# Variants of a minibinder against a cyclophilin TM1367-like protein

The target was the cyclophilin TM1367-like domain-containing protein from Candidatus Verstraetearchaeota.

Target sequence: MPSSKESEIPILIEFESAKAEGVLSRILSPRTVESIVGALPFTSRTFLWKEEIYFETPVSAGPEKPRSTVTPGTLAYWPPSRAFCVFFGDSQPYSPVNVVGKLVSPLEAVRRVKRGEWVTVRMKC

Starting binder: MNYEDMTPNERDLWLVGKRLGFLQLMAAYNKKNGIKKHEENFEKDVMKAAEAFDEAYDELEAEQ

Modelled complex:
């Protein structure tokens, strides 16, 4: 058995209008999470769709145990557009996503985010 | 042209155009992989994104 700890990696997701804390978790998508961690910090442009915030990343990763159902607060990655996704309501992905973590902040923290904002994702020190 | 150099209407068109492209990519990916979950609702959402693009285009054109 590997002795490495299952680790949750605390992150900050900083929009122009809001700051949210999340945690990346290796449990469902360990290779995707490893790639994301290796790319932190990165900055991108925020898009909105229903109750989902998403933005492109410099990460290139394939499908990894993709899920078709998520819960509010799920952090996910969608390989075809290299997108980091933040689900903050009842919206469900129309295409399966690699689940990479969850928000720690209340969902209300991200409801003010507008399309077109800069977003930076970084490790929480 | 960088996003920061765009006018508000140019930014709006760029953002809704990128969103439409994202959904069209998802539609093509789902079709290729036989994913049909919520297909009718998805088609409605793609049409809404296309309407938003047309509206943003019309707003930019009206400035000319």
């Amino acid at each position: 058995m590997p002795s490495s700890k299952e680790s949750e990696i605390p992150i900050l997701i900083e929009f122009e209008s809001a700051k949210a804390e999340g945690v990346l978790s290796r449990i469902l998508s360990p290779r995707t999470v490893e790639s994301i961690v290796g790319a932190l910090p990165f900055t991108s442009r925020t898009f909105l769709w229903k109750e989902e915030i998403y933005f492109e990343t410099p990460v290139s990763a394939g499908p990894e145990k993709p899920r078709s159902t998520v819960t509010p607060g799920t952090l996910a990655y969608w390989p075809p557009s290299r997108a980091f996704c933040v689900f903050f309501g009842d919206s469900q992905p129309y295409s399966p996503v690699n689940v990479v973590g969850k928000l720690v902040s209340p969902l209300e923290a991200v409801r003010r985010v507008k399309r077109g904002e800069w977003v930076t994702v970084r490790m929480k020190c | 042209m960088n996003y920061e150099d765009m006018t508000p209407n140019e930014r709006d068109l760029w953002l809704v155009g990128k969103r439409l492209g994202f959904l069209q990519l998802m539609a093509a990916y789902n079709k290729k992989n036989g994913i049909k979950k919520h297909e009718e609702n998805f088609e409605k959402d793609v049409m809404k994104a296309a309407e938003a693009f047309d509206e943003a285009y019309d707003e930019l054109e009206a400035e000319q």

Nothing here was measured: the structures were predicted, and each effect on binding reflects a model's assessment of the interface.

## Design 1: L25A and F42M

Together, L25A and F42M were predicted to strengthen binding greatly over the start, and this design became the reference. On the binder's first helix, L25 had rested against target W78, P80 and S81, whereas alanine reached only W78. On the second helix, methionine took over phenylalanine's contact with target Y94. Elsewhere, binder R19 no longer sat near the like charge of target R115, though binder K37 lost its hydrogen bond to target T69 and binder A49 left target W49. Less bulk may have let the helices settle better, but neither change was tested alone.

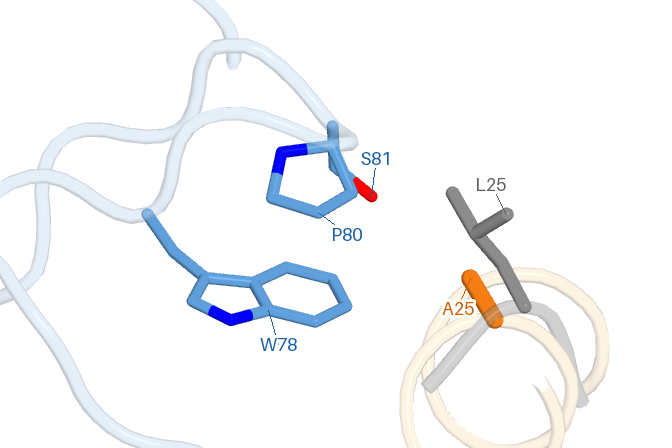
L25A beside target W78, P80 and S81, with the old side chain gray, the new one orange and target residues blue. Each close-up shows one of several predicted models, with close polar atoms joined by dashes; the text follows the consensus of the predictions, so the two can differ.

## Design 2: R19V

R19V made the binder much less likely to bind, by the model. This first-helix arginine had only grazed target L48, W49 and Y54, yet with valine the binder could not be placed reliably. Such light contacts hardly explain the loss; valine's short reach or its poor fit in helices may have contributed.

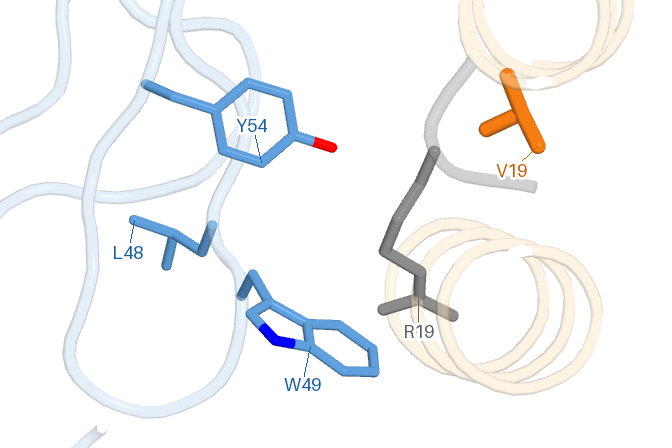
R19V near target L48, W49 and Y54.

## Design 3: N30F

The model predicted much weaker binding for N30F. Late in the first helix, N30 had hydrogen-bonded to target S95 and to the backbone of target Y94. Phenylalanine can make neither bond and needs more room, which probably explains why no dependable complex emerged.

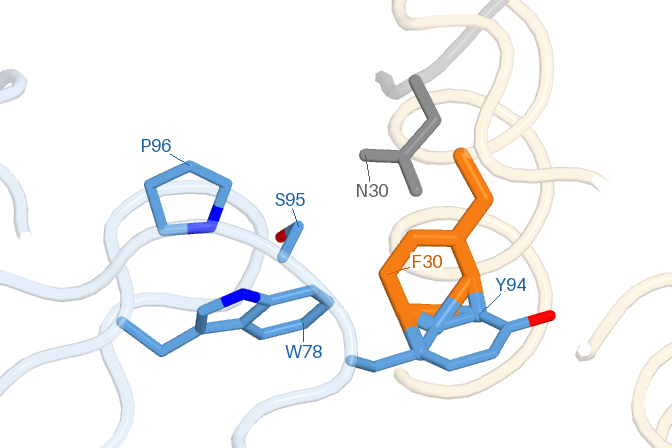
N30F with target W78, Y94, S95 and P96.

## Design 4: F22N and D45Y

Combining F22N with D45Y sharply weakened predicted binding. In the first helix, F22 had nestled against target Y54, W78 and S81. In the second, D45 had touched target W49 and Y94, hydrogen-bonded to the latter and formed a salt bridge with target K50. The variant's position on the target was uncertain, and losing either the ring or the charge could have been responsible.

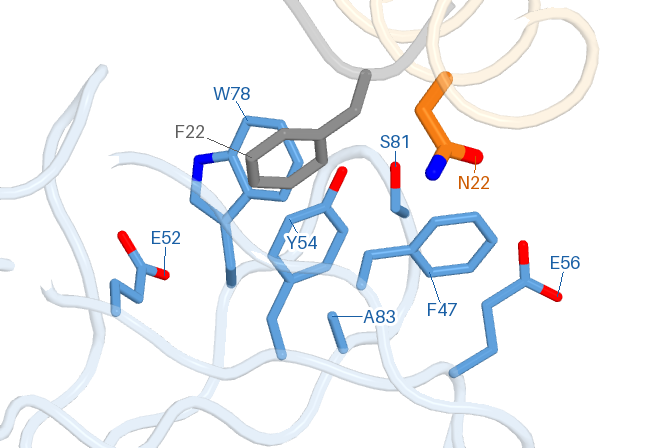
F22N among target residues including Y54, W78 and S81.

## Design 5: M26I

With M26I, the model found binding far less likely. Isoleucine still met target W78 and Y94 from the first helix, but the contact with target S95, including a backbone hydrogen bond, disappeared. The site seemed to suit a long, flexible side chain better than one that branches next to the backbone.

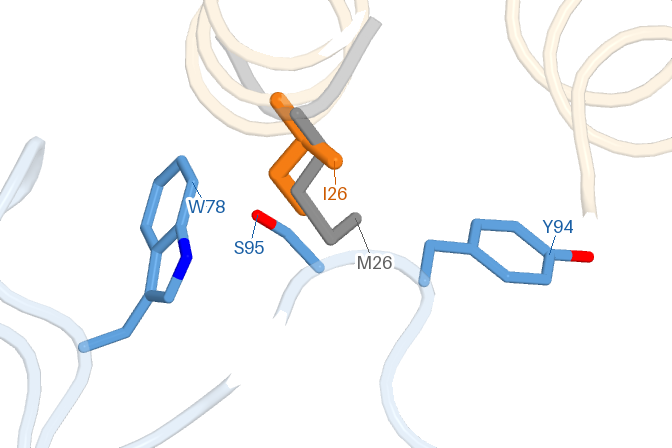
M26I against target W78, Y94 and S95.

## Design 6: F22M

F22M was predicted to weaken binding. Methionine kept the contacts with target Y54, W78 and S81, and binder L23 gained one with target Y94, so the contacts alone did not account for the result. A flat, rigid ring may fill the space beside these aromatic residues better than a flexible chain.

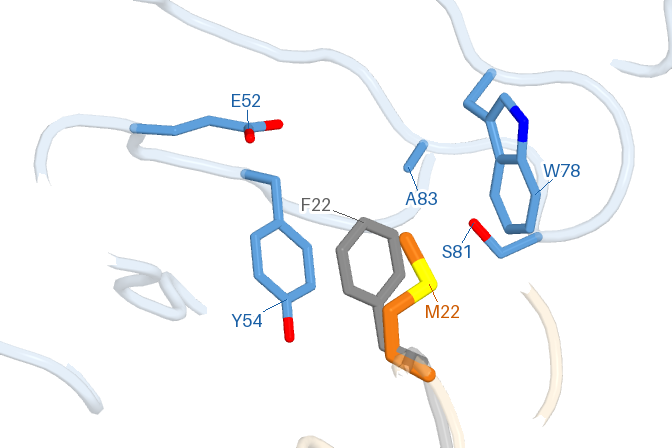
F22M with target E52, Y54, W78, S81 and A83.

## Design 7: Y3S

Predicted binding fell steeply with Y3S. From the binder's N-terminal loop, tyrosine had leaned on target R45, while serine found no lasting partner. Binder R11 also ended up near that same arginine. Aromatic rings make good surfaces for an arginine's flat guanidinium group, so a favorable contact may have given way to repulsion.

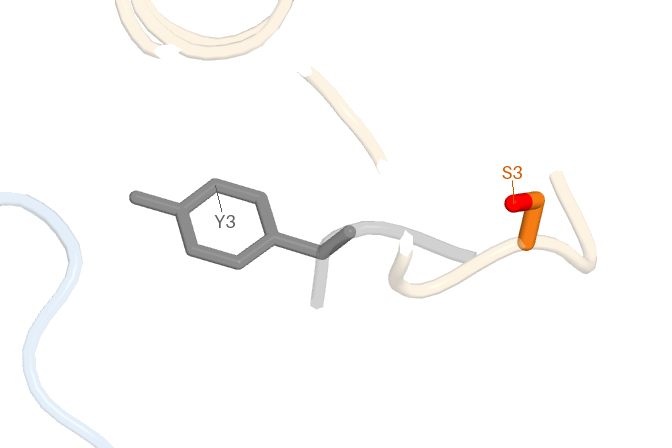
Y3S, with the old binder superimposed on the new pose and no target residue near enough to draw.

## Design 8: K18V

By the model, K18V left the binder far less likely to bind. This first-helix lysine had lain along target F47 and formed a salt bridge with target E56. Valine is shorter and uncharged, so it presumably could not serve both roles, and the model settled on no clear binding mode.

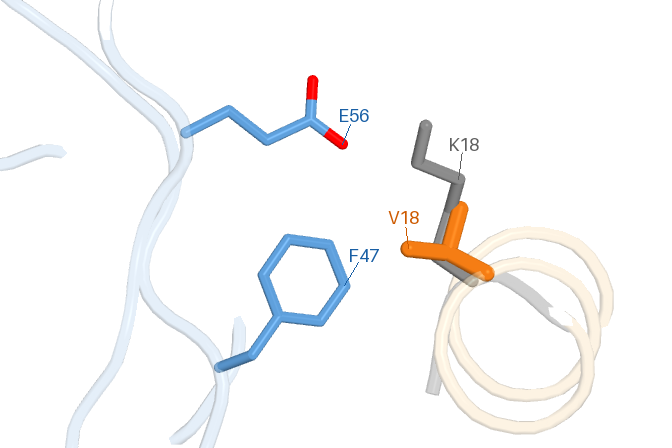
K18V near target F47 and E56, with the variant overlaid on the earlier design's pose.

## Design 9: E4Y

E4Y was expected to weaken binding substantially. In the N-terminal loop, glutamate had formed a salt bridge with target R45 and a hydrogen bond to target W118. Tyrosine still hydrogen-bonded to W118 and also lay against it, but could not pair charges with R45. The added contact apparently did not repay the lost salt bridge.

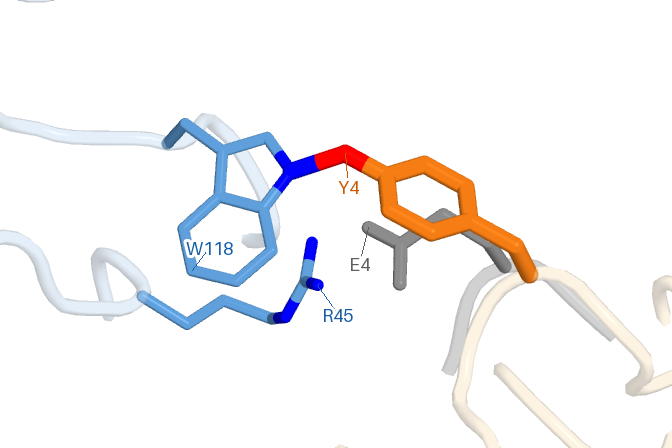
E4Y beside target R45 and W118.

## Design 10: K18I

For K18I, the prediction was a large loss of binding. As with valine, the complex was too uncertain to interpret. A larger hydrophobic group thus did not replace lysine at target F47 and E56. Both substitutes were uncharged and β-branched, however, so the effects of charge and shape could not be separated.

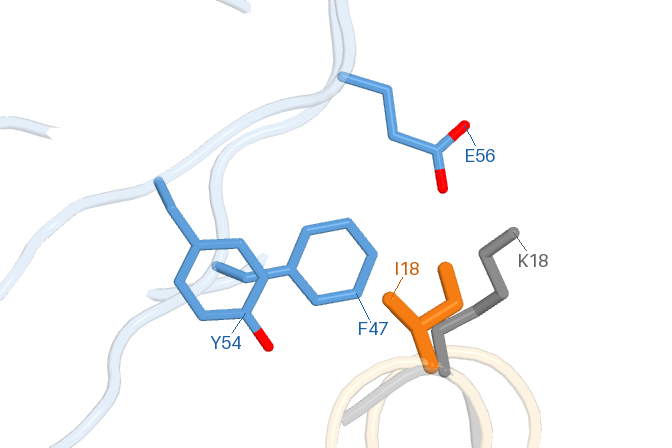
K18I near target F47, Y54 and E56, with the variant superimposed on the earlier design's pose.

## Design 11: F22I and H38Y

The pair F22I and H38Y made binding much less likely in the model. F22 had contacted target Y54, W78 and S81, and H38, in the loop between the helices, had touched target Y94. The variant could not be docked with confidence. Losing the ring at position 22 was a plausible cause, given F22M, but the larger residue at 38 may have added to it.

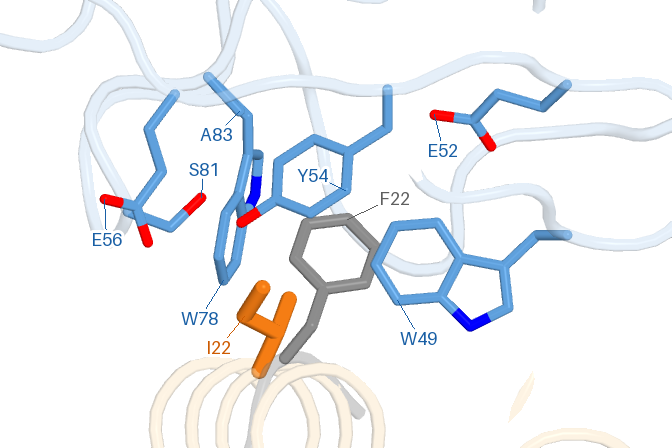
F22I among target residues including W49, Y54, W78 and S81.

## Design 12: V16T

V16T was predicted to strengthen binding, and it joined L25A and F42M in the reference. Valine and threonine both merely brushed target R115 from the first helix, so no new contact explained the gain. Threonine has nearly the same shape, and its hydroxyl may be better suited to a spot beside a charged residue.

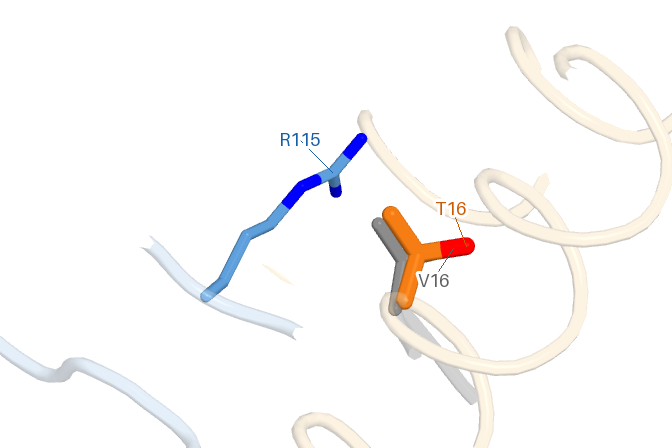
V16T next to target R115.

## Design 13: Y3Q and A25L

Y3Q with A25L greatly weakened modelled binding relative to the new reference. The first removed the ring that met target R45, and the second restored leucine where alanine had touched target W78. No trustworthy arrangement of the two chains resulted. This agreed with designs 1 and 7, but did not show how much either change cost.

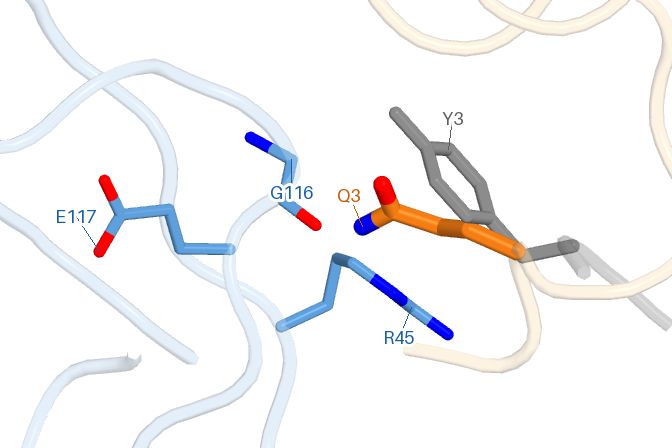
Y3Q near target R45, G116 and E117, with the variant overlaid on the earlier design's pose.

## Design 14: F22V

The binder carrying F22V was far less likely to bind, according to the model, and its placement was unresolved. Valine was probably too small to span target Y54, W78 and S81 as phenylalanine had. The longer methionine had kept those contacts and suffered less, which suggested that reach mattered along with the ring.

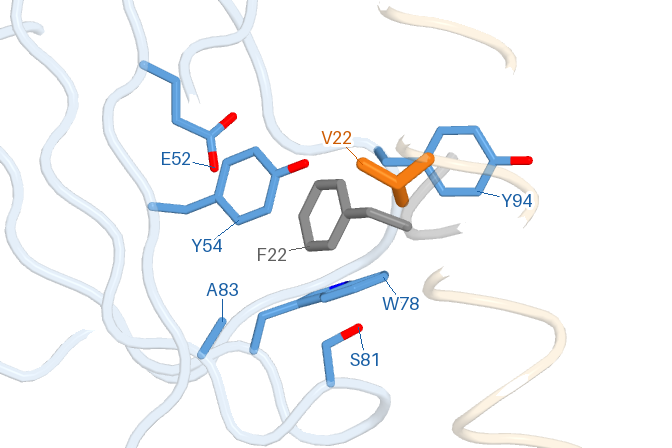
F22V amid target residues including Y54, W78, S81 and Y94.

## Design 15: L15D and R19M

A steep drop in predicted binding followed L15D and R19M, both in the first helix. Leucine had covered target F47, R115 and G116; aspartate instead formed salt bridges with target R45 and R115. Methionine kept arginine's contact with target W49 and added Y54, while binder H38 gained a hydrogen bond to the backbone of target P93.

However, binder E4 lost its salt bridge to target R45, and binder W14 came away from target R45 and F47. The aspartate may have disrupted a hydrophobic patch and competed for R45, although a contribution from R19M could not be excluded.

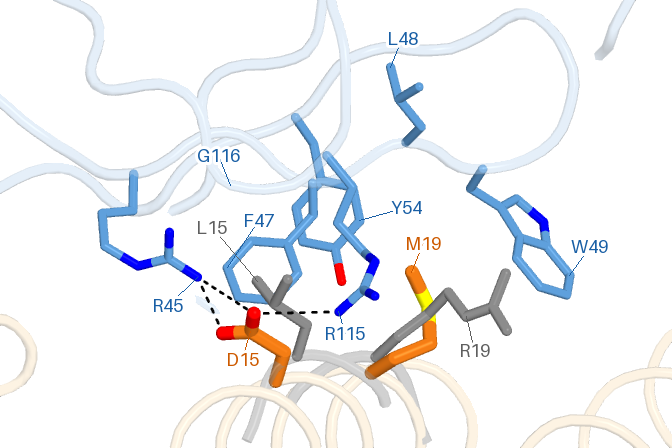
L15D and R19M with target residues including R45, F47, W49, Y54 and R115.

## Design 16: E4F and T16E

E4F and T16E together were predicted to weaken binding. Phenylalanine gave up glutamate's bonds to target R45 and W118 and made no stable contact in their place. Meanwhile E16 formed a salt bridge with target R115, and binder M26 and M42 gained contacts with target S95 and W49, respectively. These gains may have softened the loss at position 4, but T16E was not tested alone.

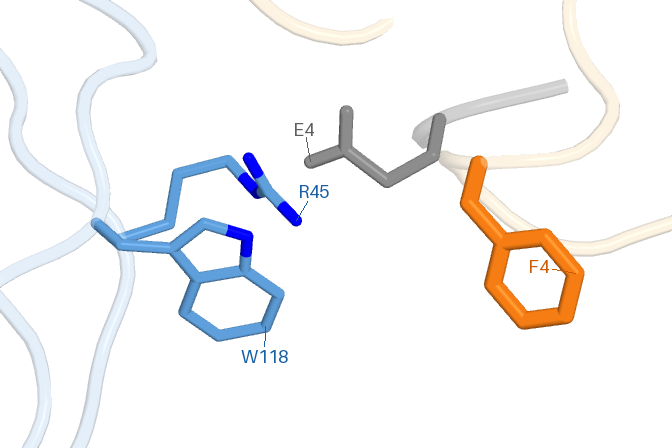
E4F near target R45 and W118.

## Design 17: R19H

By the model, R19H made binding more likely, and it was carried into the reference. In the previous reference, arginine had rested on target W49; histidine kept that contact and both touched and hydrogen-bonded to target Y54. Binder M26 and N30 also gained contact with target S95, and binder M42 with target W49, while binder D45 let go of target Y94. A compact polar ring plausibly suited this aromatic surface, offering a hydrogen bond that valine could not and methionine had not.

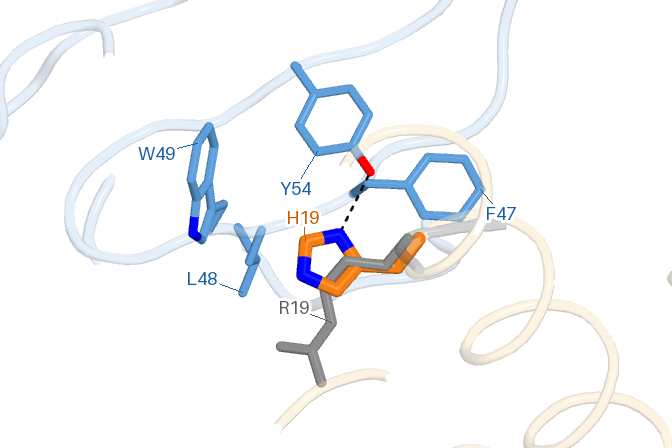
R19H beside target F47, L48, W49 and Y54.

## Design 18: H38S

H38S left predicted binding essentially unchanged and was not kept. Serine maintained the loop's contact with target Y94, and binder D45 regained its salt bridge with target K50 and its contact and hydrogen bond with Y94. Either the histidine ring mattered little, or the restored D45 interactions made up for it.

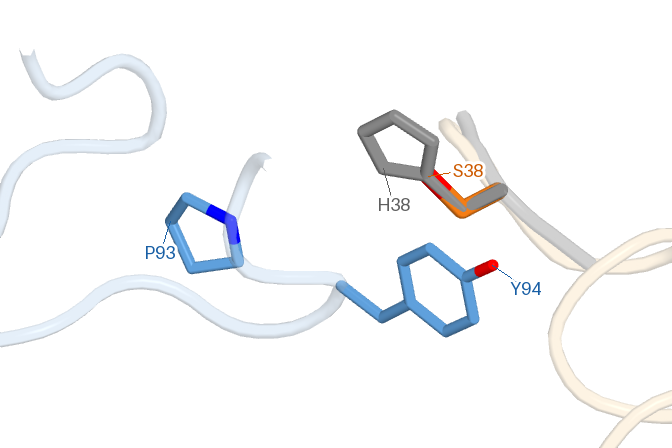
H38S with target P93 and Y94.

## Design 19: L15M

With L15M, the model found binding about as likely as before, so the reference retained leucine. Both side chains lay against target R45, F47, R115 and G116. This patch appeared to accept either of two similarly sized hydrophobic residues.

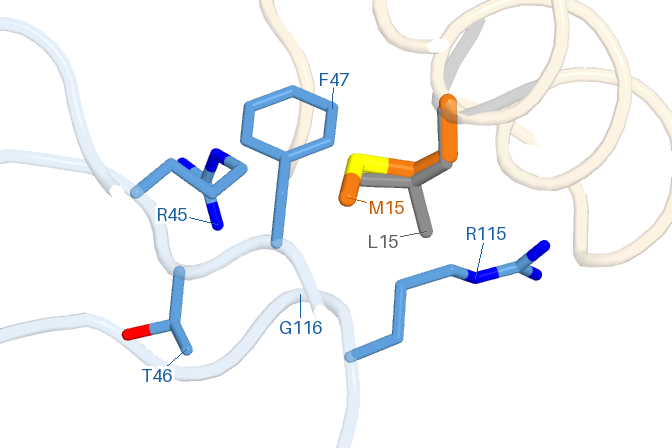
L15M against target R45, T46, F47, R115 and G116.

## The design with V16T, R19H, L25A and F42M

Design 17 ranked best overall and was predicted to bind much more strongly than the start, with a confidently modelled interface.

Its sequence: MNYEDMTPNERDLWLTGKHLGFLQAMAAYNKKNGIKKHEENMEKDVMKAAEAFDEAYDELEAEQ

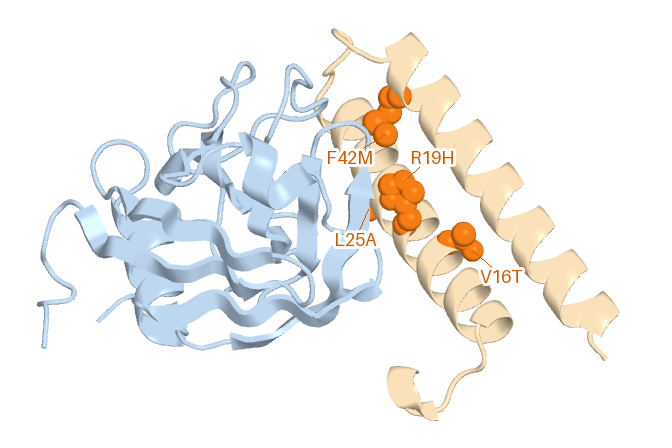
The whole final complex, with the target pale blue, the binder pale orange and side chains that differ from the start as orange spheres.

## What this target wants from a binder

The predictions favored a first helix fitted closely to the target's aromatic residues. At its center were binder F22, against target W49, Y54, W78 and S81, and the unbranched M26, reaching target W78, Y94 and S95. Hydrogen bonds flanked them, from binder H19 to target Y54 and from binder N30 to target Y94 and S95. A small residue at binder position 25 and methionine at 42 were favored as a pair.

Around target R45, F47 and R115, the model preferred a binder with an aromatic ring at 3, an acidic residue at 4, leucine or methionine at 15 and threonine at 16. It also preferred lysine at 18, although the salt bridge to target E56 was absent from the final complex. Position 38 accepted histidine or serine. Binder D12, W14, L23 and Y29 also contacted the target but were never varied.

The predictions argued against β-branched residues at binder positions 18, 19, 22 and 26, aromatic replacements for E4 or N30, and probably a negative charge at 15. Added salt bridges did not rescue designs that gave up established contacts.